The target is ribonuclease PH from Desulforudis audaxviator, possibly a single domain of it.

Target sequence: MIRVDGRAPAQMRPVYITRHYNKYAEGSALIEVGDTRVICTASIDNRVPTFLKGAGKGWVTAEFGMLPRATGVRGIRESVKGHPGGRSLEIQRLIGRSLRAVVDLPALGERTVILDCDVIQADGGTRTAAITGGFVALVDAMQTLVTEGVTPRLPVLDYVAATSVGLFEGEAVLDLCFAEDSAAEVDFNVVMTGTGRFVEVQGTGEGTTFERADVDRLLDLAVVGIRSLVEQQRAVLGSLAEEIGKRRGNQNGAAGTGDQK

Starting binder sequence: MKKITRKKTSEYDVYSEEELSEEIVKEILRNLYKDQLKKVGYTAKVKATLLKKEKKDGIWIYTYRVELEKEKFVPE

The two are predicted to dock like this:
Amino acid sequence: MIRVDGRAPAQMRPVYITRHYNKYAEGSALIEVGDTRVICTASIDNRVPTFLKGAGKGWVTAEFGMLPRATGVRGIRESVKGHPGGRSLEIQRLIGRSLRAVVDLPALGERTVILDCDVIQADGGTRTAAITGGFVALVDAMQTLVTEGVTPRLPVLDYVAATSVGLFEGEAVLDLCFAEDSAAEVDFNVVMTGTGRFVEVQGTGEGTTFERADVDRLLDLAVVGIRSLVEQQRAVLGSLAEEIGKRRGNQNGAAGTGDQK
Amino acid sequence: MKKITRKKTSEYDVYSEEELSEEIVKEILRNLYKDQLKKVGYTAKVKATLLKKEKKDGIWIYTYRVELEKEKFVPE
């Protein structure tokens, strides 16, 4: 099929990631996915939440919002799409745990990385763009710790990216824009690591149900999108891309699952 | 010819620097969804129900439940 914007079913919208967009944050990235634009900053705080004090490991948390001018007064007819149910708090938790899943929290030490993701333009996929762009910002922030000698290596275990997939008039399509999301029978948000592991799979049939085979088709399609996004992240990170996934004595870390400090 | 009717419910936020009447916010939502669905060949009836109105950092946020009844003609 040919989609409303001329894409093939398995085709991502054009993706651009611009690093170092904000000179004050330790990391920053502007991500564009078609007409969706999200600015992500990563800041490092030398404190952890109270429940982690003395635990010898760090944290990652996120804030998610919309810039006031995304909808403006003239935007009575140009209102920016929000997200169904749970809203900003749910999205913040999704971003936080998605990024946290690929951070070596003990290697980070008692520090918190704070992601601020602000939607500048919304055309579907704002939360998935925030995860994908937020990862690049997070890596750049983590690199400042390495450069300053605070950590001996980049405390990032893997890549992570996110996309949507859905059933639109019975066909599985990748990376839904707002028009497609409005008409889709089934939509999924999928978060995956660079090595192909799942962090989050959220799928909903609205006014309909779907089969196991539909889930399999959608997840296979999501893998295509995630691979493309990870390659884009690698490309913009340059030589830093090779530092992701390097672990100092990771056998010790793996053996210490749940039984070490 | 066969008419396909589908329903969808979602939540949507409308952001504004000015306080808007409920009638204006509903019109914004109706136009948004009708315009978007038209791009993919559907006509729509849009029902919007206010769930929450709040002001945060100088910005009004209106949370609506949007119920869409979508129709499209397809060959039999």

Nothing here was measured: every structure and every effect on binding comes from a computational prediction.

## Variant 1: Y42K

In which direction does predicted binding move with Y42K? Downward. The binder's Tyr42, in a loop, hydrogen-bonds to target Glu169 and rests against target Ala183. Lysine might seem a good partner for glutamate, but the variant has no reliable bound position, suggesting that a flexible, charged chain cannot replace the ring and its hydroxyl. The starting sequence remains the working design.

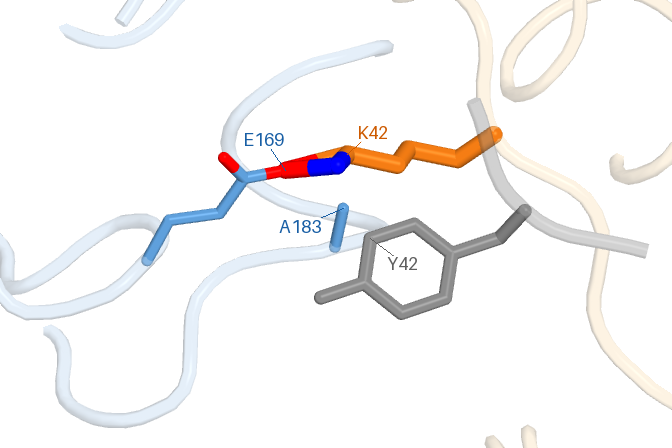
Y42K is shown with the old side chain in gray, the new one in orange, and target Glu169 and Ala183 in blue. Dashes in these pictures mark polar contacts in a single prediction; the text counts only contacts that most of the models share.

## Variant 2: S10V and K39F

Is modelled binding worse or better with S10V and K39F? Worse. Binder Ser10, on strand 1, has no lasting contact with the target, while Lys39, on the binder's helix, lies against target Ala179. With both made hydrophobic, the binder's placement becomes uncertain. Either substitution could be responsible, and neither is kept.

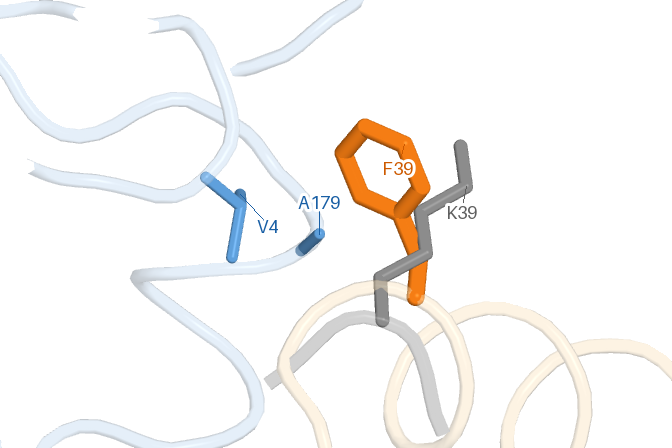
K39F is shown beside target Val4 and Ala179.

## Variant 3: D13K

Would the D13K variant be predicted to bind more weakly than the working design, or more strongly? More weakly, most likely. Binder Asp13, on strand 1, only grazes target Arg87, yet the lysine variant does not dock convincingly. Repulsion between two positive side chains is a plausible cause, and Asp13 stays.

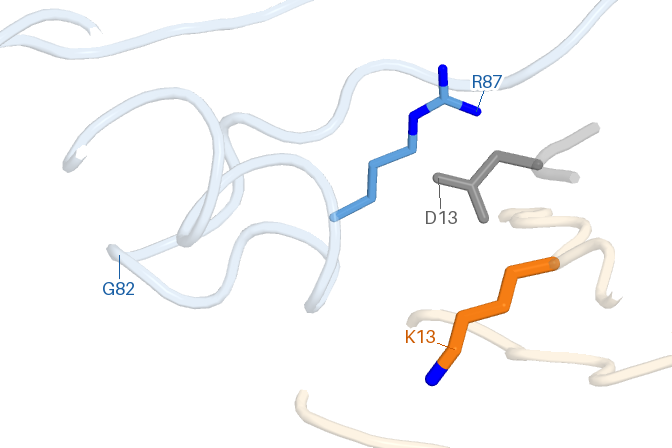
D13K is shown with target Gly82 and Arg87.

## Variant 4: Y12F and I28V

Which way does computed binding move with Y12F and I28V? Sharply upward. On strand 1, binder Tyr12 touched only target Phe178, whereas Phe12 also meets target Gly82, His83 and Pro84. On the helix, binder Val28 keeps isoleucine's contact with target Ile76 and adds target Val80.

The binder shifts, and its Glu11 and Asp13 form backbone hydrogen bonds with target Gly85 and His83, respectively. The slightly smaller side chains may let the strand settle against the target, though their contributions cannot be separated. This variant becomes the working design.

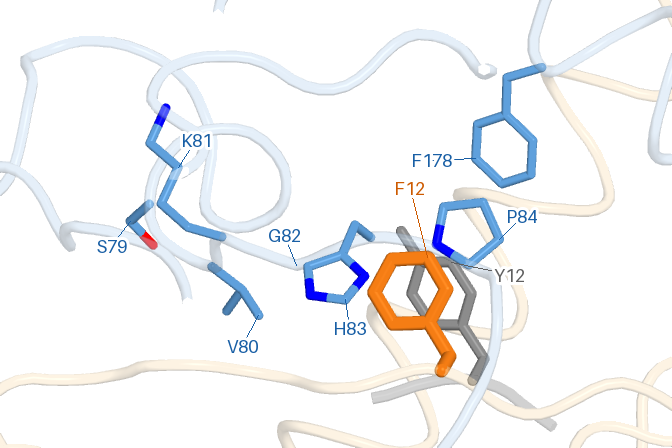
Y12F is shown with target Ser79 through Pro84 and Phe178.

## Variant 5: Y15I and Y42N

Is predicted binding worse or better with Y15I and Y42N? Much worse. Binder Tyr15, on strand 1, lies against target Gly65, Met66 and His83 and pairs its backbone with target Lys81. Binder Tyr42 contacts target Ala183. Without these rings no dependable complex emerges, perhaps because the smaller replacements cover too little surface. Both tyrosines stay.

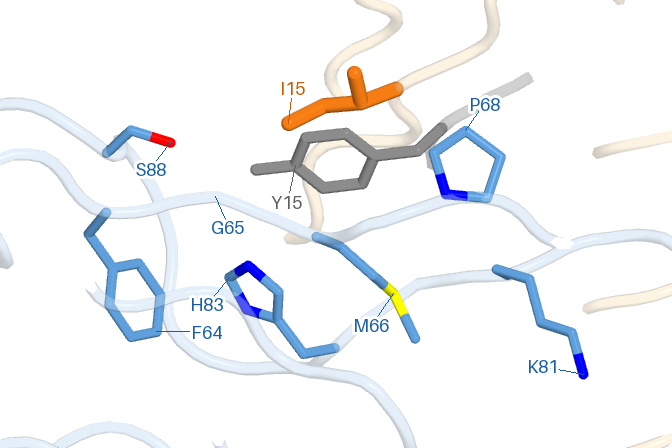
Y15I is overlaid on the working design's pose, near target Gly65, Met66, Lys81 and His83.

## Variant 6: F12L

Should the F12L variant be expected to bind more weakly or more strongly? More weakly, in all likelihood. Binder Phe12 spans target Gly82, His83, Pro84 and Phe178, but leucine merely brushes target Val80. Along the same strand, binder Glu11, Asp13 and Tyr15 lose packing with target Gly86, His83 and Met66, respectively. Hydrophobicity alone seems insufficient where a broad, flat ring fits, and Phe12 is retained.

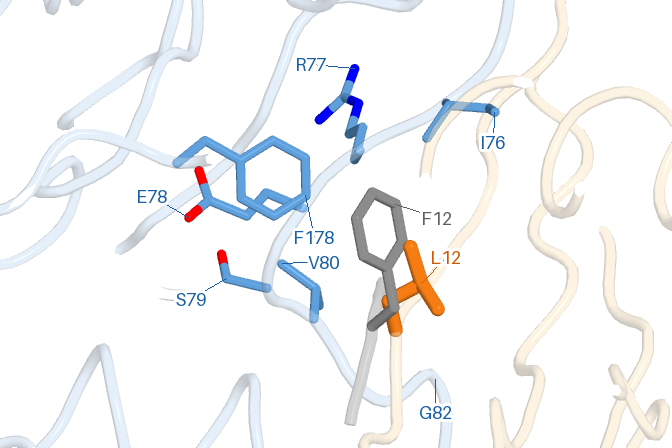
F12L is shown with target residues including Val80, Gly82 and Phe178.

## Variant 7: S16Y and V28L

In which direction does modelled binding move with S16Y and V28L? Steeply downward. Binder Ser16, on strand 1, has no regular target partner, while binder Val28 nestles against target Ile76 and Val80. Enlarging both leaves the binding mode unresolved. Crowding at either site could be the cause, and both substitutions are dropped.

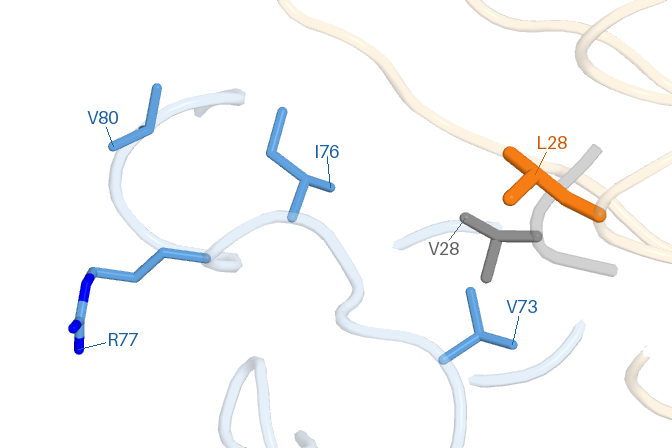
V28L is shown among target Val73, Ile76, Arg77 and Val80.

## Variant 8: E17L

Is computed binding worse or better with E17L? Neither; it is about the same. Binder Glu17, in a loop, leans on target Pro68, and leucine does likewise, although binder Asp13 loses its packing against target His83. The proline contact apparently does not require a charge. The working design keeps Glu17.

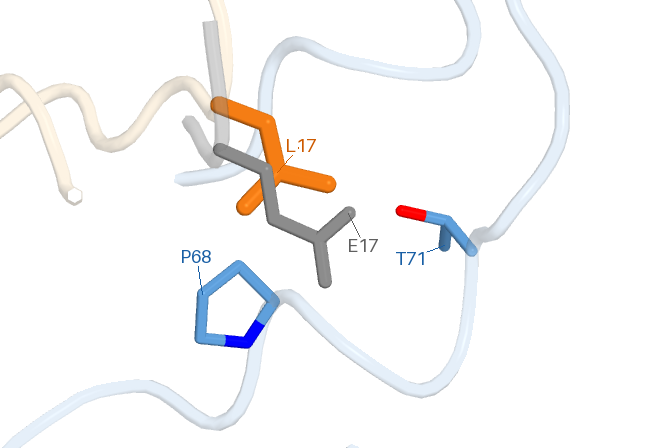
E17L is shown beside target Pro68 and Thr71.

## Variant 9: S16D

Would the S16D variant be predicted to bind more weakly or more strongly? Far more weakly, most likely. Binder Ser16 makes no persistent target contact, yet aspartate leaves the binder without a trustworthy placement. The contacts do not explain this, though a new charge might disturb the end of strand 1. Ser16 stays.

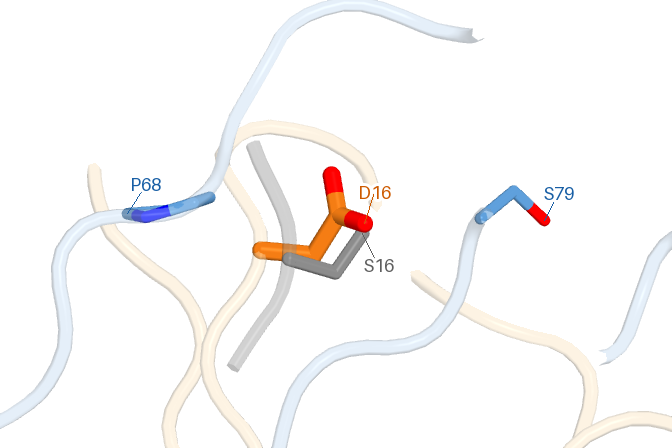
S16D is overlaid on the working design's pose, near target Pro68 and Ser79.

## Variant 10: L37Q and V40I

Which way does predicted binding move with L37Q and V40I? Far downward. On the binder's helix, Leu37 sits against target Ser182 and Ala183, and Val40 against target Val4, Phe168 and Ala179. The variant finds no convincing fit. Glutamine may be too polar for this largely nonpolar surface, or isoleucine too bulky, and neither is carried forward.

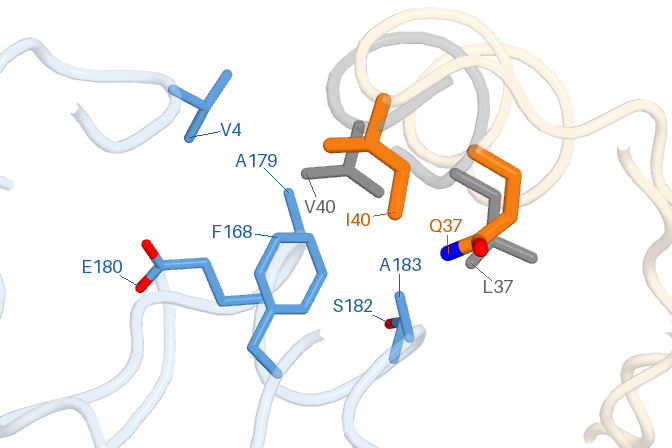
L37Q and V40I are overlaid on the working design's pose, near target Val4, Phe168, Ala179, Ser182 and Ala183.

## Variant 11: L20I and K39E

Is modelled binding worse or better with L20I and K39E? Much worse. Binder Leu20, in a loop, only skims target Val80, and binder Lys39 contacts target Ala179. After the substitutions, the complex is poorly defined. Altered branching or reversed charge could matter, but these modest contacts do not account for so large a loss. The working design is unchanged.

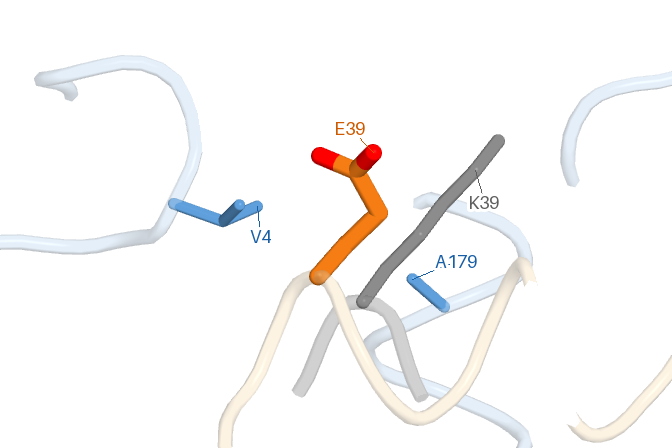
K39E is shown beside target Val4 and Ala179.

## Variant 12: K52E and E76N

Should the variant with K52E and E76N be expected to bind more weakly or more strongly? More strongly, most likely. On strand 2, binder Lys52 had no stable partner, whereas Glu52 forms a salt bridge with target Arg87. The binder's terminal residue 76 makes no lasting target contact in either form.

Elsewhere, binder Lys8 and Asp13 gain hydrogen bonds to the backbones of target Ala184 and Ser88, respectively, and binder Thr63 comes against target Arg87. The new charge pair is the likeliest explanation, though it is not tested alone. Both substitutions enter the working design.

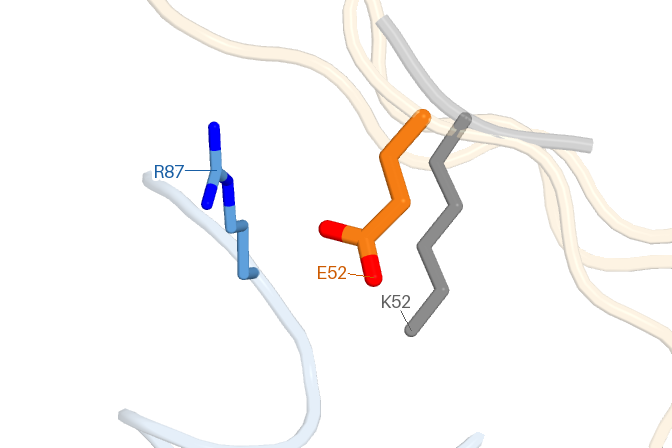
K52E is shown with target Arg87.

## Variant 13: E17L and F73E

In which direction does computed binding move with E17L and F73E? Sharply downward. Binder Glu17 now touches target Pro68 and Ala70, while binder Phe73, on strand 3, has no consistent target contact. The variant cannot be placed reliably and is discarded. E17L alone was neutral in an earlier background, so suspicion falls on F73E, although the contacts offer no reason for it.

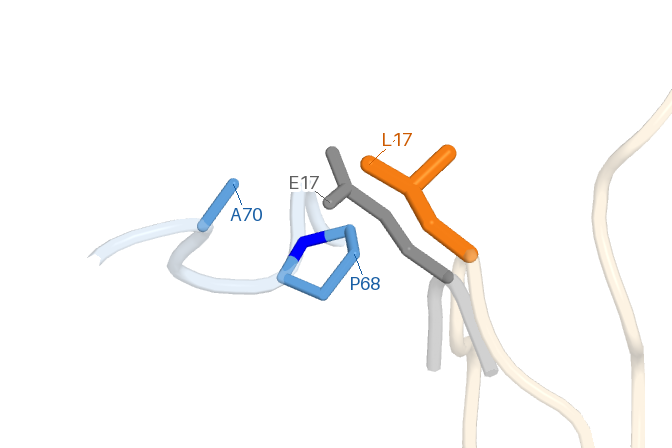
E17L is overlaid on the working design's pose, near target Pro68 and Ala70.

## Variant 14: K70M

Is predicted binding worse or better with K70M? Better. On strand 3, binder Lys70 hydrogen-bonded to the backbones of target Ser182 and Ala183; methionine instead packs against that alanine. Binder Arg6 gains a hydrogen bond to the same alanine's backbone, and binder Val14 meets target Val80, while binder Ile24 leaves target Ile76. Methionine may offer similar reach without the cost of partly burying a charge. It joins the working design.

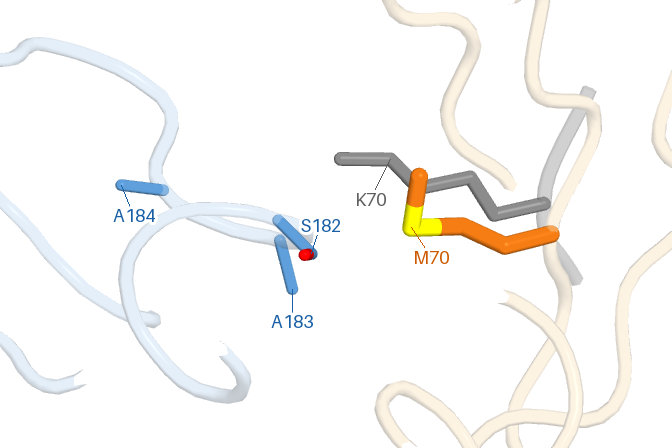
K70M is shown with target Ser182, Ala183 and Ala184.

## Variant 15: E11D and L32K

Would the variant with E11D and L32K be predicted to bind more weakly or more strongly? Far more weakly, in all likelihood. On the helix, binder Lys32 keeps leucine's contact with target Phe178 and adds a salt bridge to target Glu78. But the binder slides: the backbone of its residue 11 pairs with target Lys81 instead of Gly85, and its Asp13 and Tyr15 now pair with target Ser79 and Arg77.

Binder Lys8 loses its links to target Ala184 and Asp187, and binder Phe12 leaves target Gly82. The new contacts apparently cannot make up for the displaced strand, whichever substitution moves it. Neither is kept.

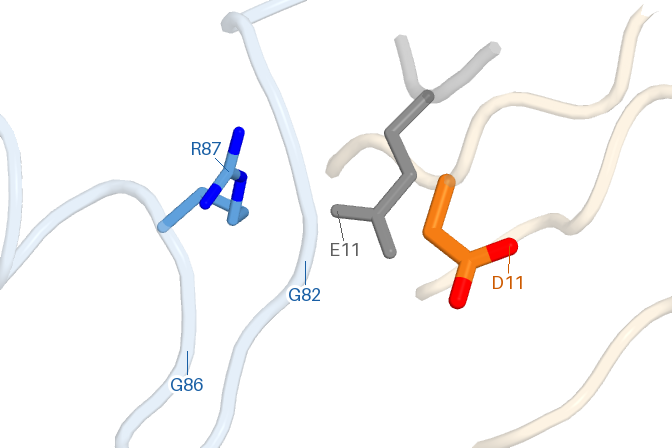
E11D is shown with target Gly82, Gly86 and Arg87.

## Variant 16: F12Y and M70K

Which way does modelled binding move with F12Y and M70K? Downward. Binder Tyr12 preserves the ring's packing and adds a hydrogen bond to the backbone of target Gly82. Binder Lys70 regains its bonds to target Ser182 and Ala183, while binder Arg6 loses hold of target Ala183 and Glu185. Undoing K70M could explain the decline by itself, so the tyrosine is not shown to be harmful. Phe12 and Met70 stay.

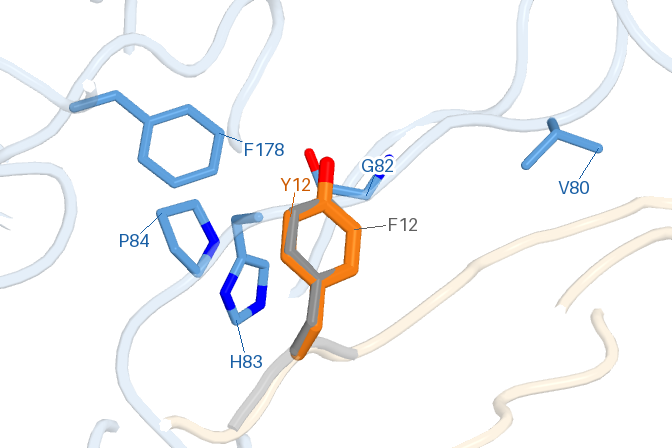
F12Y is shown with target Val80, Gly82, His83, Pro84 and Phe178.

## Variant 17: F12L and E52K

Is computed binding worse or better with F12L and E52K? Worse. Binder Leu12 still reaches target Gly82 and His83 but misses Pro84 and Phe178, and binder Lys52 gives up the salt bridge with target Arg87. Binder Asp13 and Tyr15 also lose hydrogen bonds to target His83. Earlier variants suggest that both substitutions may contribute, and neither is adopted.

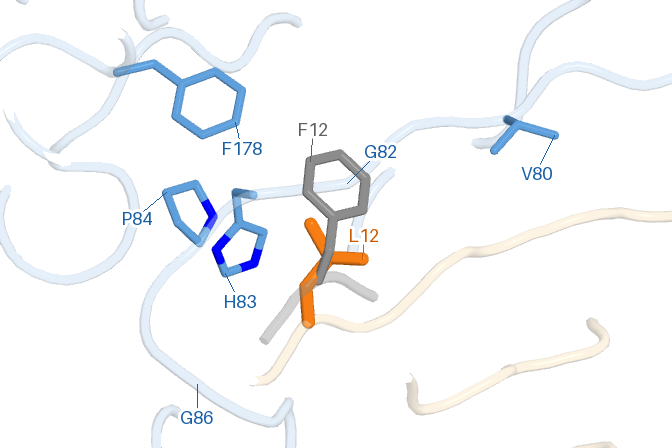
F12L is shown with target residues including Gly82, His83, Pro84 and Phe178.

## The final design and what the target favors

The best design overall is variant 14, which carries Y12F, I28V, K52E, K70M and E76N. Its interface is modelled with confidence, and it is predicted to bind far better than the starting design.

Final binder sequence: MKKITRKKTSEFDVYSEEELSEEIVKEVLRNLYKDQLKKVGYTAKVKATLLEKEKKDGIWIYTYRVELEMEKFVPN

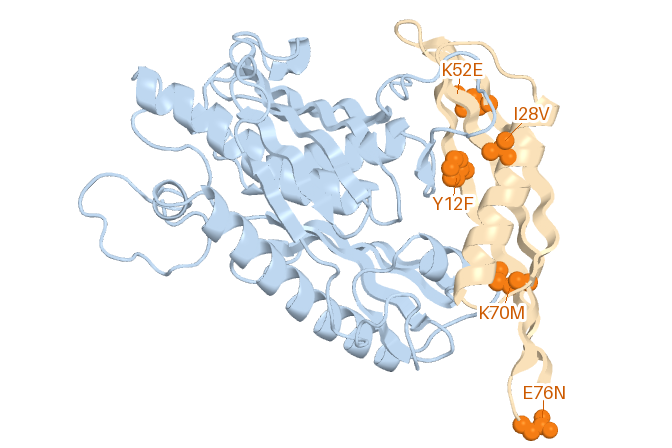
The whole final complex is shown with the target in pale blue, the binder in pale orange, and side chains that differ from the start as orange spheres.

The predictions favor a binder strand whose residues 11, 13 and 15 pair backbone to backbone with target Gly85, His83 and Lys81. An aromatic ring at binder position 12, bridging target Gly82 through Pro84 and Phe178, is preferred to leucine. Binder Tyr15 supplies another ring against target Gly65, Met66 and His83.

On the binder's helix, the favored design places compact valines at 28 and 40, against target Val80 and the target's Val4, Phe168 and Ala179 patch, respectively. Its leucines at 32 and 37 cover target Phe178, Ser182 and Ala183. These positions, like 15, were changed only in pairs, so their individual needs are less certain. Near target Ala183, single substitutions favor tyrosine at binder position 42 and methionine at 70, each over lysine. Complementary charges complete the interface, with binder Glu52 facing target Arg87 and binder Lys8, Lys56 and Lys72 facing target Asp187, Glu63 and Glu169.

The predictions argue against positive charge near target Arg87, removing the interface's aromatic rings, and aspartate at binder position 16. They also caution that a residue with no target contact is not necessarily free to change, and that an added salt bridge or hydrogen bond may be a poor trade if the strand slips out of register.